Client: The target is antibiotic biosynthesis monooxygenase from Oceanidesulfovibrio: MVMSDDAVIVLAMLTFKNGLPREVRDFLPELVAKTRAEAGCIRYVPHLPSENDSKLYFHEEWENATALEKHAASEHLKKFRELAAPHLVDGKSDVTLWRAIA

The starting antibody Fv is: VH: QVQLPESGPRLVKPSETLSLTCSVSGESIDTGYQKWTWIRQHPGKGLEWIGNIEYWMLTVYSPSLKTRLTISIDTSKNQFYLRLNSATAADTAVYYCARREIKFEDDDDDMTVKVVWGQGTTVTVSS VL: DIVMTQSPLSLPVTPGEPASISCRSSQSLVESNGHNRLDWYLQKPGQSPQLLIYLGSNRFSGVPDRFSGSGSGTYFTLKISRVEAEDVGVYYCMQATLTLSTFGQGTKVEIK

Predicted starting complex, target first:
Amino acid sequence: MVMSDDAVIVLAMLTFKNGLPREVRDFLPELVAKTRAEAGCIRYVPHLPSENDSKLYFHEEWENATALEKHAASEHLKKFRELAAPHLVDGKSDVTLWRAIA
Amino acid sequence: QVQLPESGPRLVKPSETLSLTCSVSGESIDTGYQKWTWIRQHPGKGLEWIGNIEYWMLTVYSPSLKTRLTISIDTSKNQFYLRLNSATAADTAVYYCARREIKFEDDDDDMTVKVVWGQGTTVTVSS
Amino acid sequence: DIVMTQSPLSLPVTPGEPASISCRSSQSLVESNGHNRLDWYLQKPGQSPQLLIYLGSNRFSGVPDRFSGSGSGTYFTLKISRVEAEDVGVYYCMQATLTLSTFGQGTKVEIK
Repeated sequence: MVMSDDAVIVLAMLTFKNGLPREVRDFLPELVAKTRAEAGCIRYVPHLPSENDSKLYFHEEWENATALEKHAASEHLKKFRELAAPHLVDGKSDVTLWRAIA
Repeated sequence: QVQLPESGPRLVKPSETLSLTCSVSGESIDTGYQKWTWIRQHPGKGLEWIGNIEYWMLTVYSPSLKTRLTISIDTSKNQFYLRLNSATAADTAVYYCARREIKFEDDDDDMTVKVVWGQGTTVTVSS
Repeated sequence: DIVMTQSPLSLPVTPGEPASISCRSSQSLVESNGHNRLDWYLQKPGQSPQLLIYLGSNRFSGVPDRFSGSGSGTYFTLKISRVEAEDVGVYYCMQATLTLSTFGQGTKVEIK
């Protein structure tokens, strides 16, 4: 896989009030499958901590800004946001943009 | 029609926090693909982008204001906010809120951009 | 930061004549998919800015066809084929990448 100068790396952490909600967990396979099928999705991997389910951490890589913006507008992400938002600590997530250093 | 009236105190004393609210009407503030933006214009000067908030609360700030600036959103009130700490006379400006939206009609690269601006509100920072 | 430089900063025009405004960016604004992250706005006297051109060359709905945008990468042009009295105001280019946005200094178009 060749990384372009346009590549966008996203690290997103969601922290849940009472662990990973069942409806969120049950939707993750659909979210991941539909997201990985999007044009320009290079990487999309949700993670849990090794010893609990209090957080959900997404490691994402997109070919360019347009690919990420299209993902942000997708119905499957909108559905995920609706399922997750009521369960988030302070109603917040921590999303940051990154670039590769090596 | 989408409208973005700005509101907040028009006079702010130096060292105080400049606080503004953008109230969104005509659509629900769902930030999946929209940038909710603050822009200001100093007297007799051009437009200066301040920052925006977008999906999942991703915030991006002008580097020159970053240390004093907070942009936040409350989807239940359909509002987003500007807070600029430690105000000085140099922060005197007209402040605009704006929404930049990207719509995707077809598959890959068929994009349409729409932008709505508020009417602007003048904030004066003075003793 | 991406610096946006407009030229000219002041443009007196005669109605009916063409006008041209340039915008240079310190970094390329074209993505691998061909889109240019460059908008043009007009701020008429006493009004909020309004979108004219998005993504380098696309005319926003309702904007008269006498307005056109062109260019790619680091150099962009806004043209008005026949200036009308209602076209006076300050024109801005703006880059709109994911991380930061930057306006040009503005070009004041006025009737001479």

Consultant: Every structure and binding effect here comes from computation, with no experimental measurement behind it.

Client: Numbering sequentially along the heavy chain (HC) and light chain (LC), what's the binding outcome of LC V30L?

Consultant: No meaningful shift is predicted. Valine and leucine both only graze target D6, so the extra carbon seems to find little use. LC E31 adds packing against target T66, but the starting design remains the best so far.

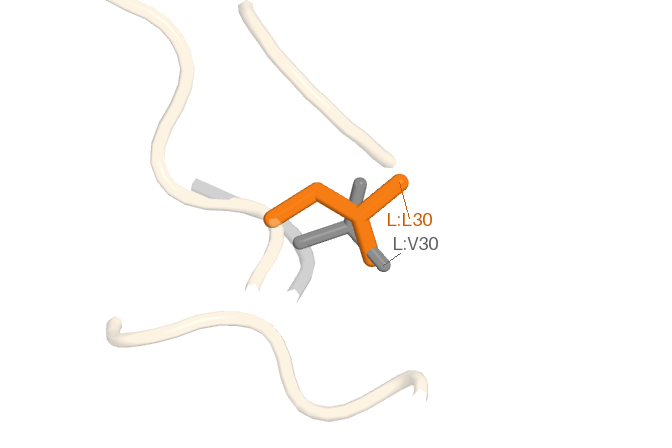
LC V30L, with the old side chain gray and the new one orange; target residues, blue in close-ups, are too distant to appear here. These views use one predicted model apiece and draw its polar contacts as dashes; the text follows the consensus of the predictions, so the two can differ.

Client: Sort HC D107H with LC E31H into one of three bins: stronger binder, weaker binder, or no change.

Consultant: A much weaker binder, by prediction. LC E31 rests against target N64 and hydrogen-bonds to the T66 side chain and the backbone of A65 and T66, while HC D107 has no stable contact. The variant cannot be placed reliably on the target. I suspect the lost glutamate, since a carboxylate suits the exposed backbone NH groups at the start of a helix, but the mutations aren't separated.

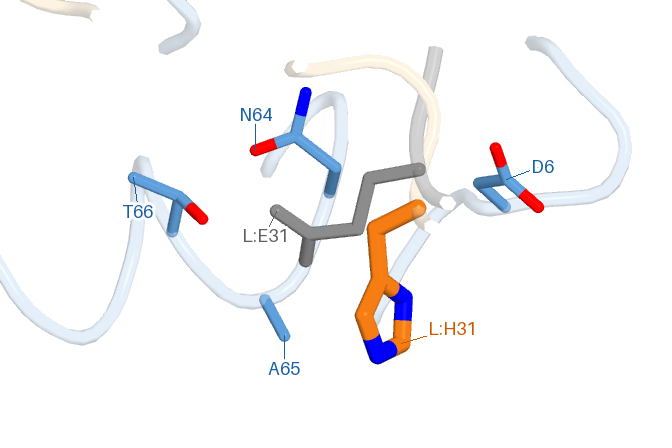
LC E31H beside target D6, N64, A65 and T66.

Client: Is HC I102V with LC E31S an upgrade over the best design so far?

Consultant: No, it's a large predicted downgrade, again without a dependable model of the complex. Valine trims the HC side chain that lies against target E69, and serine is probably too short to reproduce LC E31's hydrogen bonds. Either loss could be responsible.

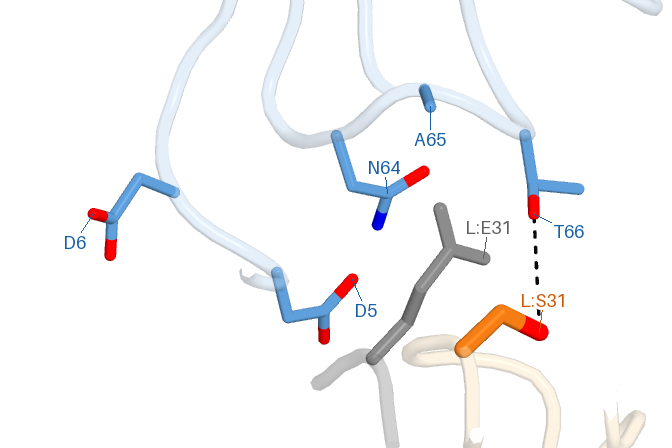
LC E31S beside target D5, D6, N64, A65 and T66.

Client: I only have budget for variants that improve binding. Does HC G32A with HC F104L qualify?

Consultant: It doesn't; predicted binding goes down. HC F104, in CDR-H3, spreads over E69, K70 and A73 on a target helix, whereas leucine keeps only K70. HC A32 skims target A72 and R81 just as glycine does, so reduced coverage of the helix is the likelier cause.

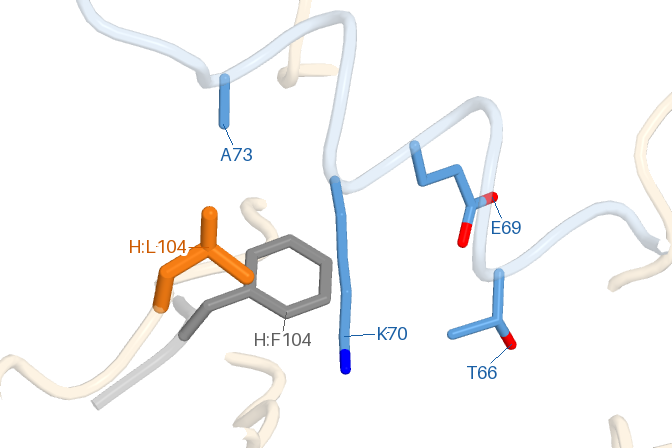
HC F104L with target T66, E69, K70 and A73.

Client: Does HC Y55L with LC R37F strengthen or weaken the complex?

Consultant: It weakens the modelled complex. LC R37 forms a salt bridge with target E69 and a hydrogen bond to T66. Phenylalanine can make neither, though it still sits against target A65. HC L55 brushes target R81, where tyrosine has no lasting contact. Added packing of HC D108 against target K70 and LC E31 against target T66 apparently cannot replace the arginine's polar interactions.

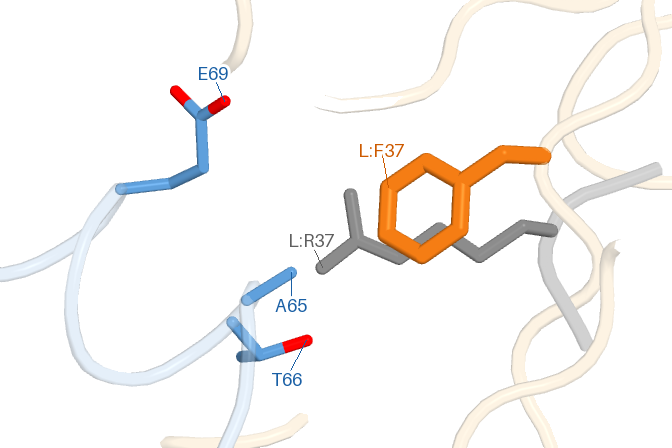
LC R37F with target A65, T66 and E69.

Client: Is the variant with HC G32R and HC D108N worth synthesizing if my goal is tighter binding?

Consultant: No, it's expected to bind worse. HC R32 gains a salt bridge to target E75 and leans on K78. Target K70 gains a hydrogen bond with the HC N108 backbone and a salt bridge with HC D109. However, HC W56 trades its packing against target L14 and L88 for L77, and loses its backbone hydrogen bond to target S93. Exposed salt bridges often contribute little, and these may not repay that rearrangement.

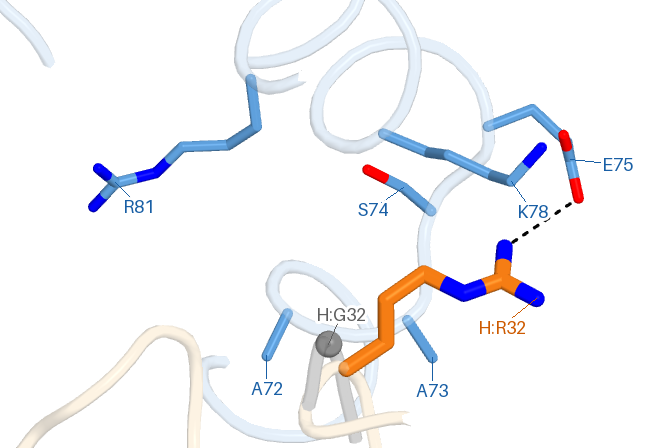
HC G32R near target A72, E75, K78 and R81.

Client: What's the binding outcome of HC I102E?

Consultant: A large predicted reduction. HC I102 lies against target E69, so this mutation would put one negative charge beside another while removing a hydrophobic contact. Repulsion is a reasonable inference, although the variant yields no trustworthy bound structure to check.

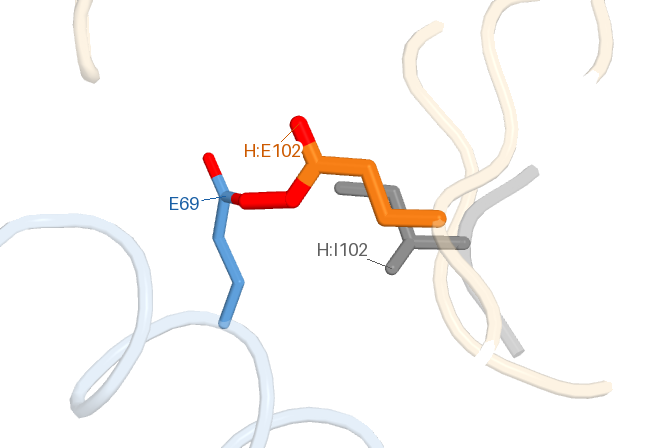
HC I102E beside target E69.

Client: Which bin does HC G32S with HC D107E belong in: stronger, weaker, or no change?

Consultant: No real change is predicted. HC S32 only skirts target E69, A72 and A73, and neither acid at HC 107 holds a contact. HC W56 gives up packing against target L14, L88 and S93, but reaches L77 and hydrogen-bonds to the A72 backbone. LC H35 also gains a hydrogen bond to target T66, so gains and losses may cancel.

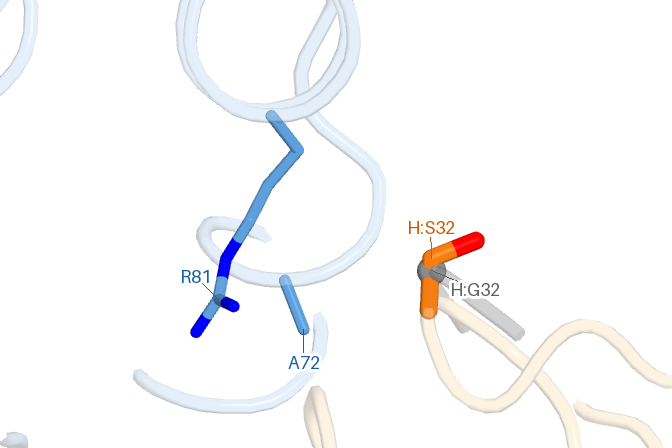
HC G32S near target A72 and R81.

Client: Is LC E31Y with LC R37A an upgrade for binding?

Consultant: No, the prediction is a steep downgrade, with no credible placement on the target. Both original CDR-L1 side chains hydrogen-bond to target T66, and the arginine also pairs with target E69. Bulky, neutral tyrosine and short alanine probably dismantle that network. Every variant replacing LC E31 has fared very poorly, though always with a second mutation.

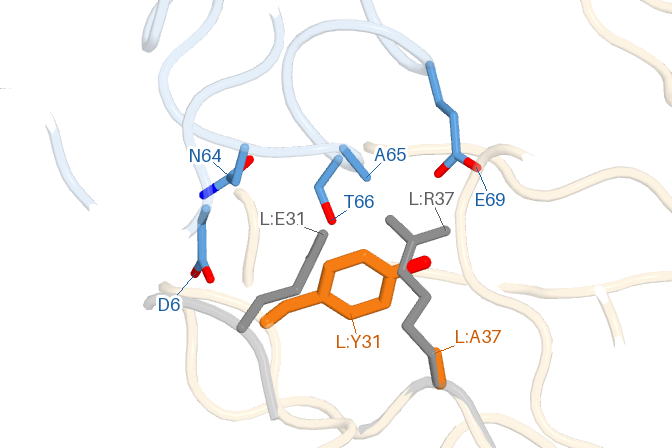
LC E31Y and LC R37A overlaid on the earlier design's pose, with target D6, N64, A65, T66 and E69.

Client: Does HC L58K with HC F104G qualify for my budget?

Consultant: It doesn't; computed binding falls sharply. HC L58 covers V95 and L97 on a target strand, a hydrophobic patch that lysine hardly engages. Glycine removes the HC F104 ring from the target helix, leaving a faint contact with K70. Hydrogen bonds from HC W56 to target S93 and LC N33 to target T66 also disappear. New packing by HC Y55 and HC M111 seems too little to offset damage at both patches.

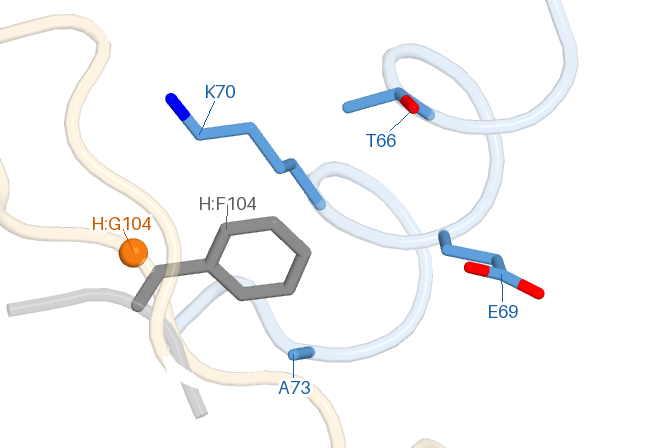
HC F104G with target T66, E69, K70 and A73.

Client: Does HC D108T strengthen or weaken the complex?

Consultant: It does neither in the model. The aspartate lightly touches target A39 and K70, while threonine hydrogen-bonds to K70 through its own backbone. An added hydrogen bond need not bring a net gain, perhaps because it replaces one with water. The starting design is still the best so far.

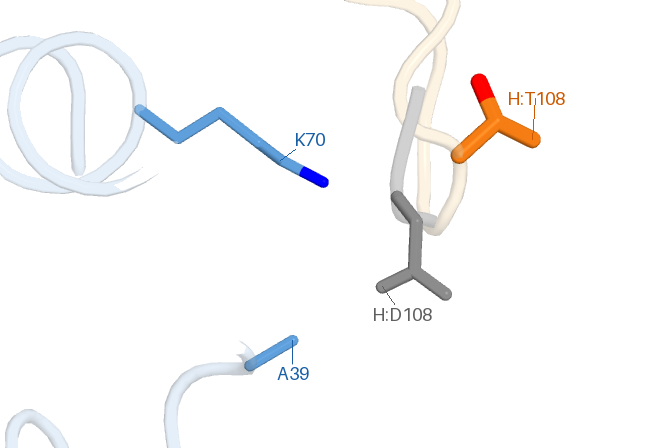
HC D108T near target A39 and K70.

Client: Is HC M57F with LC N33S worth synthesizing for tighter binding?

Consultant: Yes, likely worth it, as predicted binding improves. LC S33 keeps the asparagine's hydrogen bond to target T66, and LC H35 now settles against that threonine, possibly because serine leaves more room. HC M57 grazes target S93, while HC F57 has no consistent contact, so the contacts reveal no role for it here. Both mutations carry forward in the new best design so far.

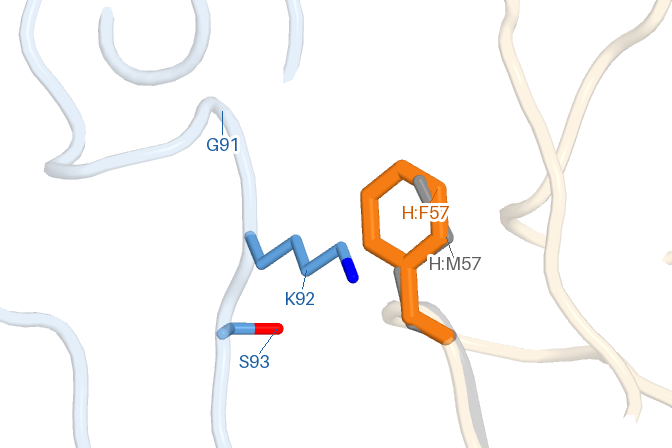
HC M57F near target G91, K92 and S93.

Client: On that background, what's the binding outcome of HC Y55L with HC V60L?

Consultant: A predicted improvement, and both are kept. HC L55 nestles against target L68, a hydrophobic contact the tyrosine lacks. Neither residue at HC 60 engages the target, though an indirect effect is possible. HC Y55L also appears in the earlier, poorer variant with LC R37F, which adds suspicion that losing the arginine causes that decline.

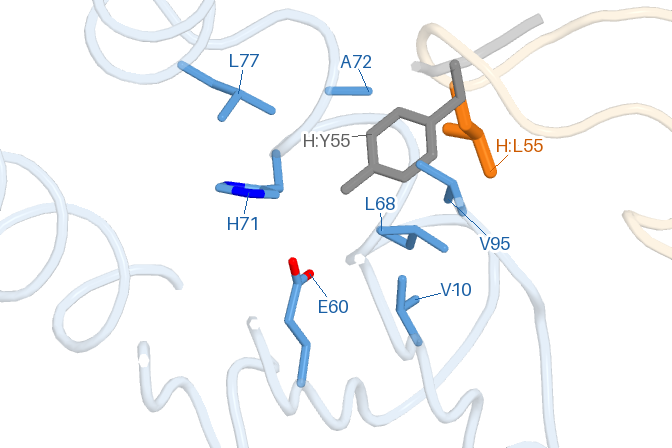
HC Y55L among target V10, L68, H71, A72, L77 and V95.

Client: How would you sort HC Y33D with HC F57N: stronger, weaker, or no change?

Consultant: Essentially no change in predicted binding, so neither is kept. HC Y33 rests on target A73, which aspartate only brushes. HC F57, which in the best design so far lies against target K92 and V95, gives way to an asparagine that hydrogen-bonds to target D94. Other gains may balance the lost packing: the HC G32 backbone bonds to target R81, and HC W56 meets target F80 and pairs backbone to backbone with V95.

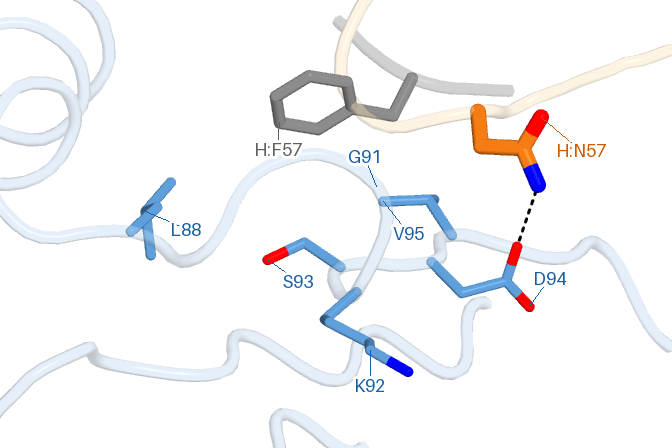
HC F57N near target K92, S93, D94 and V95.

Client: Is HC Y33T an upgrade over the best design so far?

Consultant: Yes, it's a predicted upgrade, and it carries forward. Threonine sits against target A73 as tyrosine does, while HC M111 loses packing against target T66 and LC L98 against target E69. The gain belongs to this single mutation, but the contacts don't explain it.

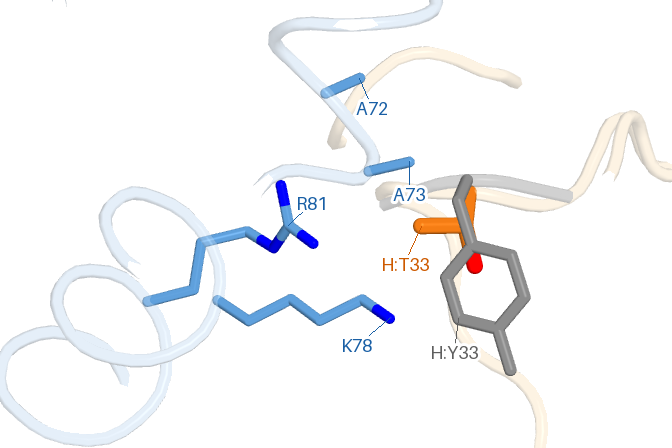
HC Y33T with target A72, A73, K78 and R81.

Client: With my budget limited to better binders, does HC F104L with LC S33N qualify?

Consultant: It doesn't; modelled binding drops. Leucine retains target K70 and A73 but again misses E69. The restored LC asparagine only skims target N64 and T66, without serine's hydrogen bond and packing at T66. HC T33 also shifts from target A73 to K78. Both variants containing HC F104L fare worse, suggesting that the ring matters, although neither isolates it.

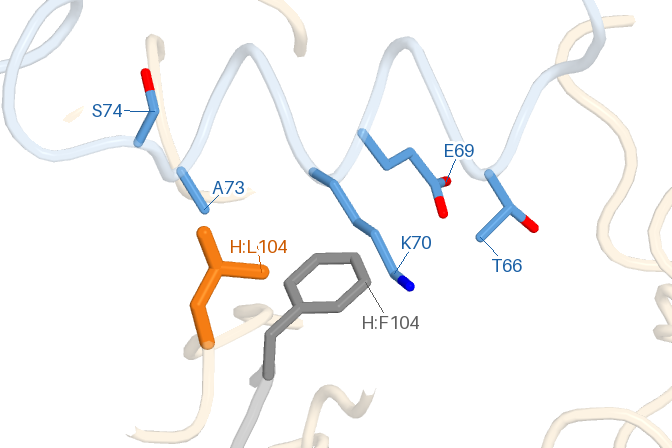
HC F104L with target T66, E69, K70, A73 and S74.

Client: Does HC L58I with LC S32H strengthen or weaken the complex?

Consultant: It's predicted to weaken it. Isoleucine keeps target V95 and L97 but loses the leucine's contact with T96. LC H32 rests against target D6 and keeps the backbone hydrogen bond there, but lacks serine's side-chain bonds to target D6 and N64. HC W56 also moves from target L14 and L88 toward A72. Altered branching, the lost hydroxyl, or both could be responsible.

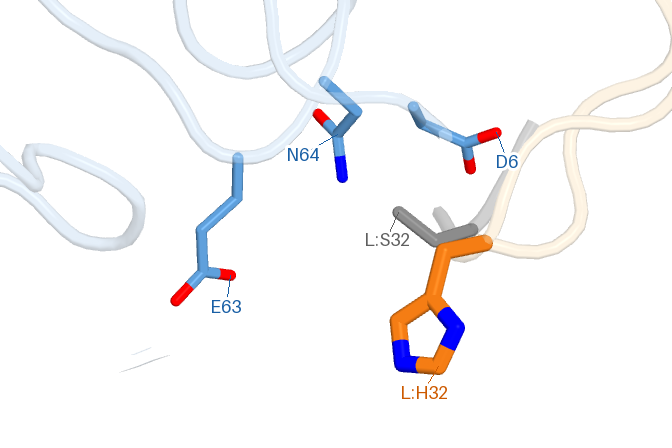
LC S32H beside target D6, E63 and N64.

Client: Which design comes out best overall?

Consultant: The one carrying HC Y33T, Y55L, M57F and V60L with LC N33S. It is predicted to bind far better than the start, and its interface is modelled with confidence. Its sequence is: VH: QVQLPESGPRLVKPSETLSLTCSVSGESIDTGTQKWTWIRQHPGKGLEWIGNIELWFLTLYSPSLKTRLTISIDTSKNQFYLRLNSATAADTAVYYCARREIKFEDDDDDMTVKVVWGQGTTVTVSS VL: DIVMTQSPLSLPVTPGEPASISCRSSQSLVESSGHNRLDWYLQKPGQSPQLLIYLGSNRFSGVPDRFSGSGSGTYFTLKISRVEAEDVGVYYCMQATLTLSTFGQGTKVEIK

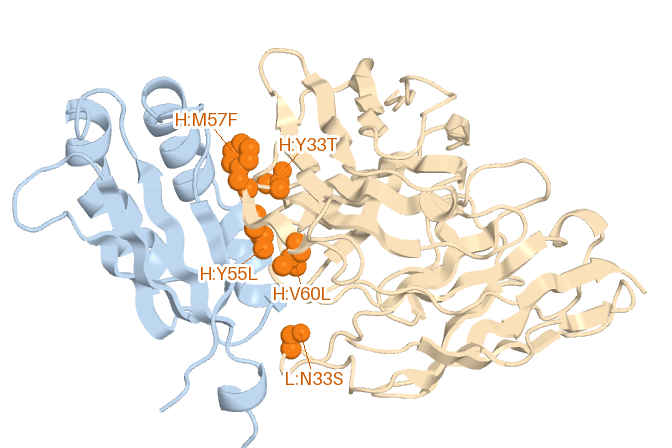
The final complex, with the target pale blue, the binder pale orange and side chains that differ from the start as orange spheres.

Client: What does this target want from a binder?

Consultant: Around target N64, T66 and E69, the predictions favor a polar network from CDR-L1: acidic LC E31, basic LC R37, and small hydroxyl side chains at LC 32 and 33, with LC S32 also reaching target D6.

Along the target helix from L68 to A73, they favor hydrophobic cover from HC L55, HC I102 and aromatic HC F104, with threonine preferred over tyrosine at HC 33. Leucine at HC 58 suits the target strand from V95 to L97. HC W56 lies among target L14, F80, R81 and L88, and LC L98 against target V8 and A65, although no variant tests a replacement for either.

The predictions argue against an acid at HC 102 and, less directly because the mutations are paired, against lysine at HC 58, smaller residues at HC 104, or replacing LC E31 or R37. They favor preserving these contacts over adding polar ones at the rim.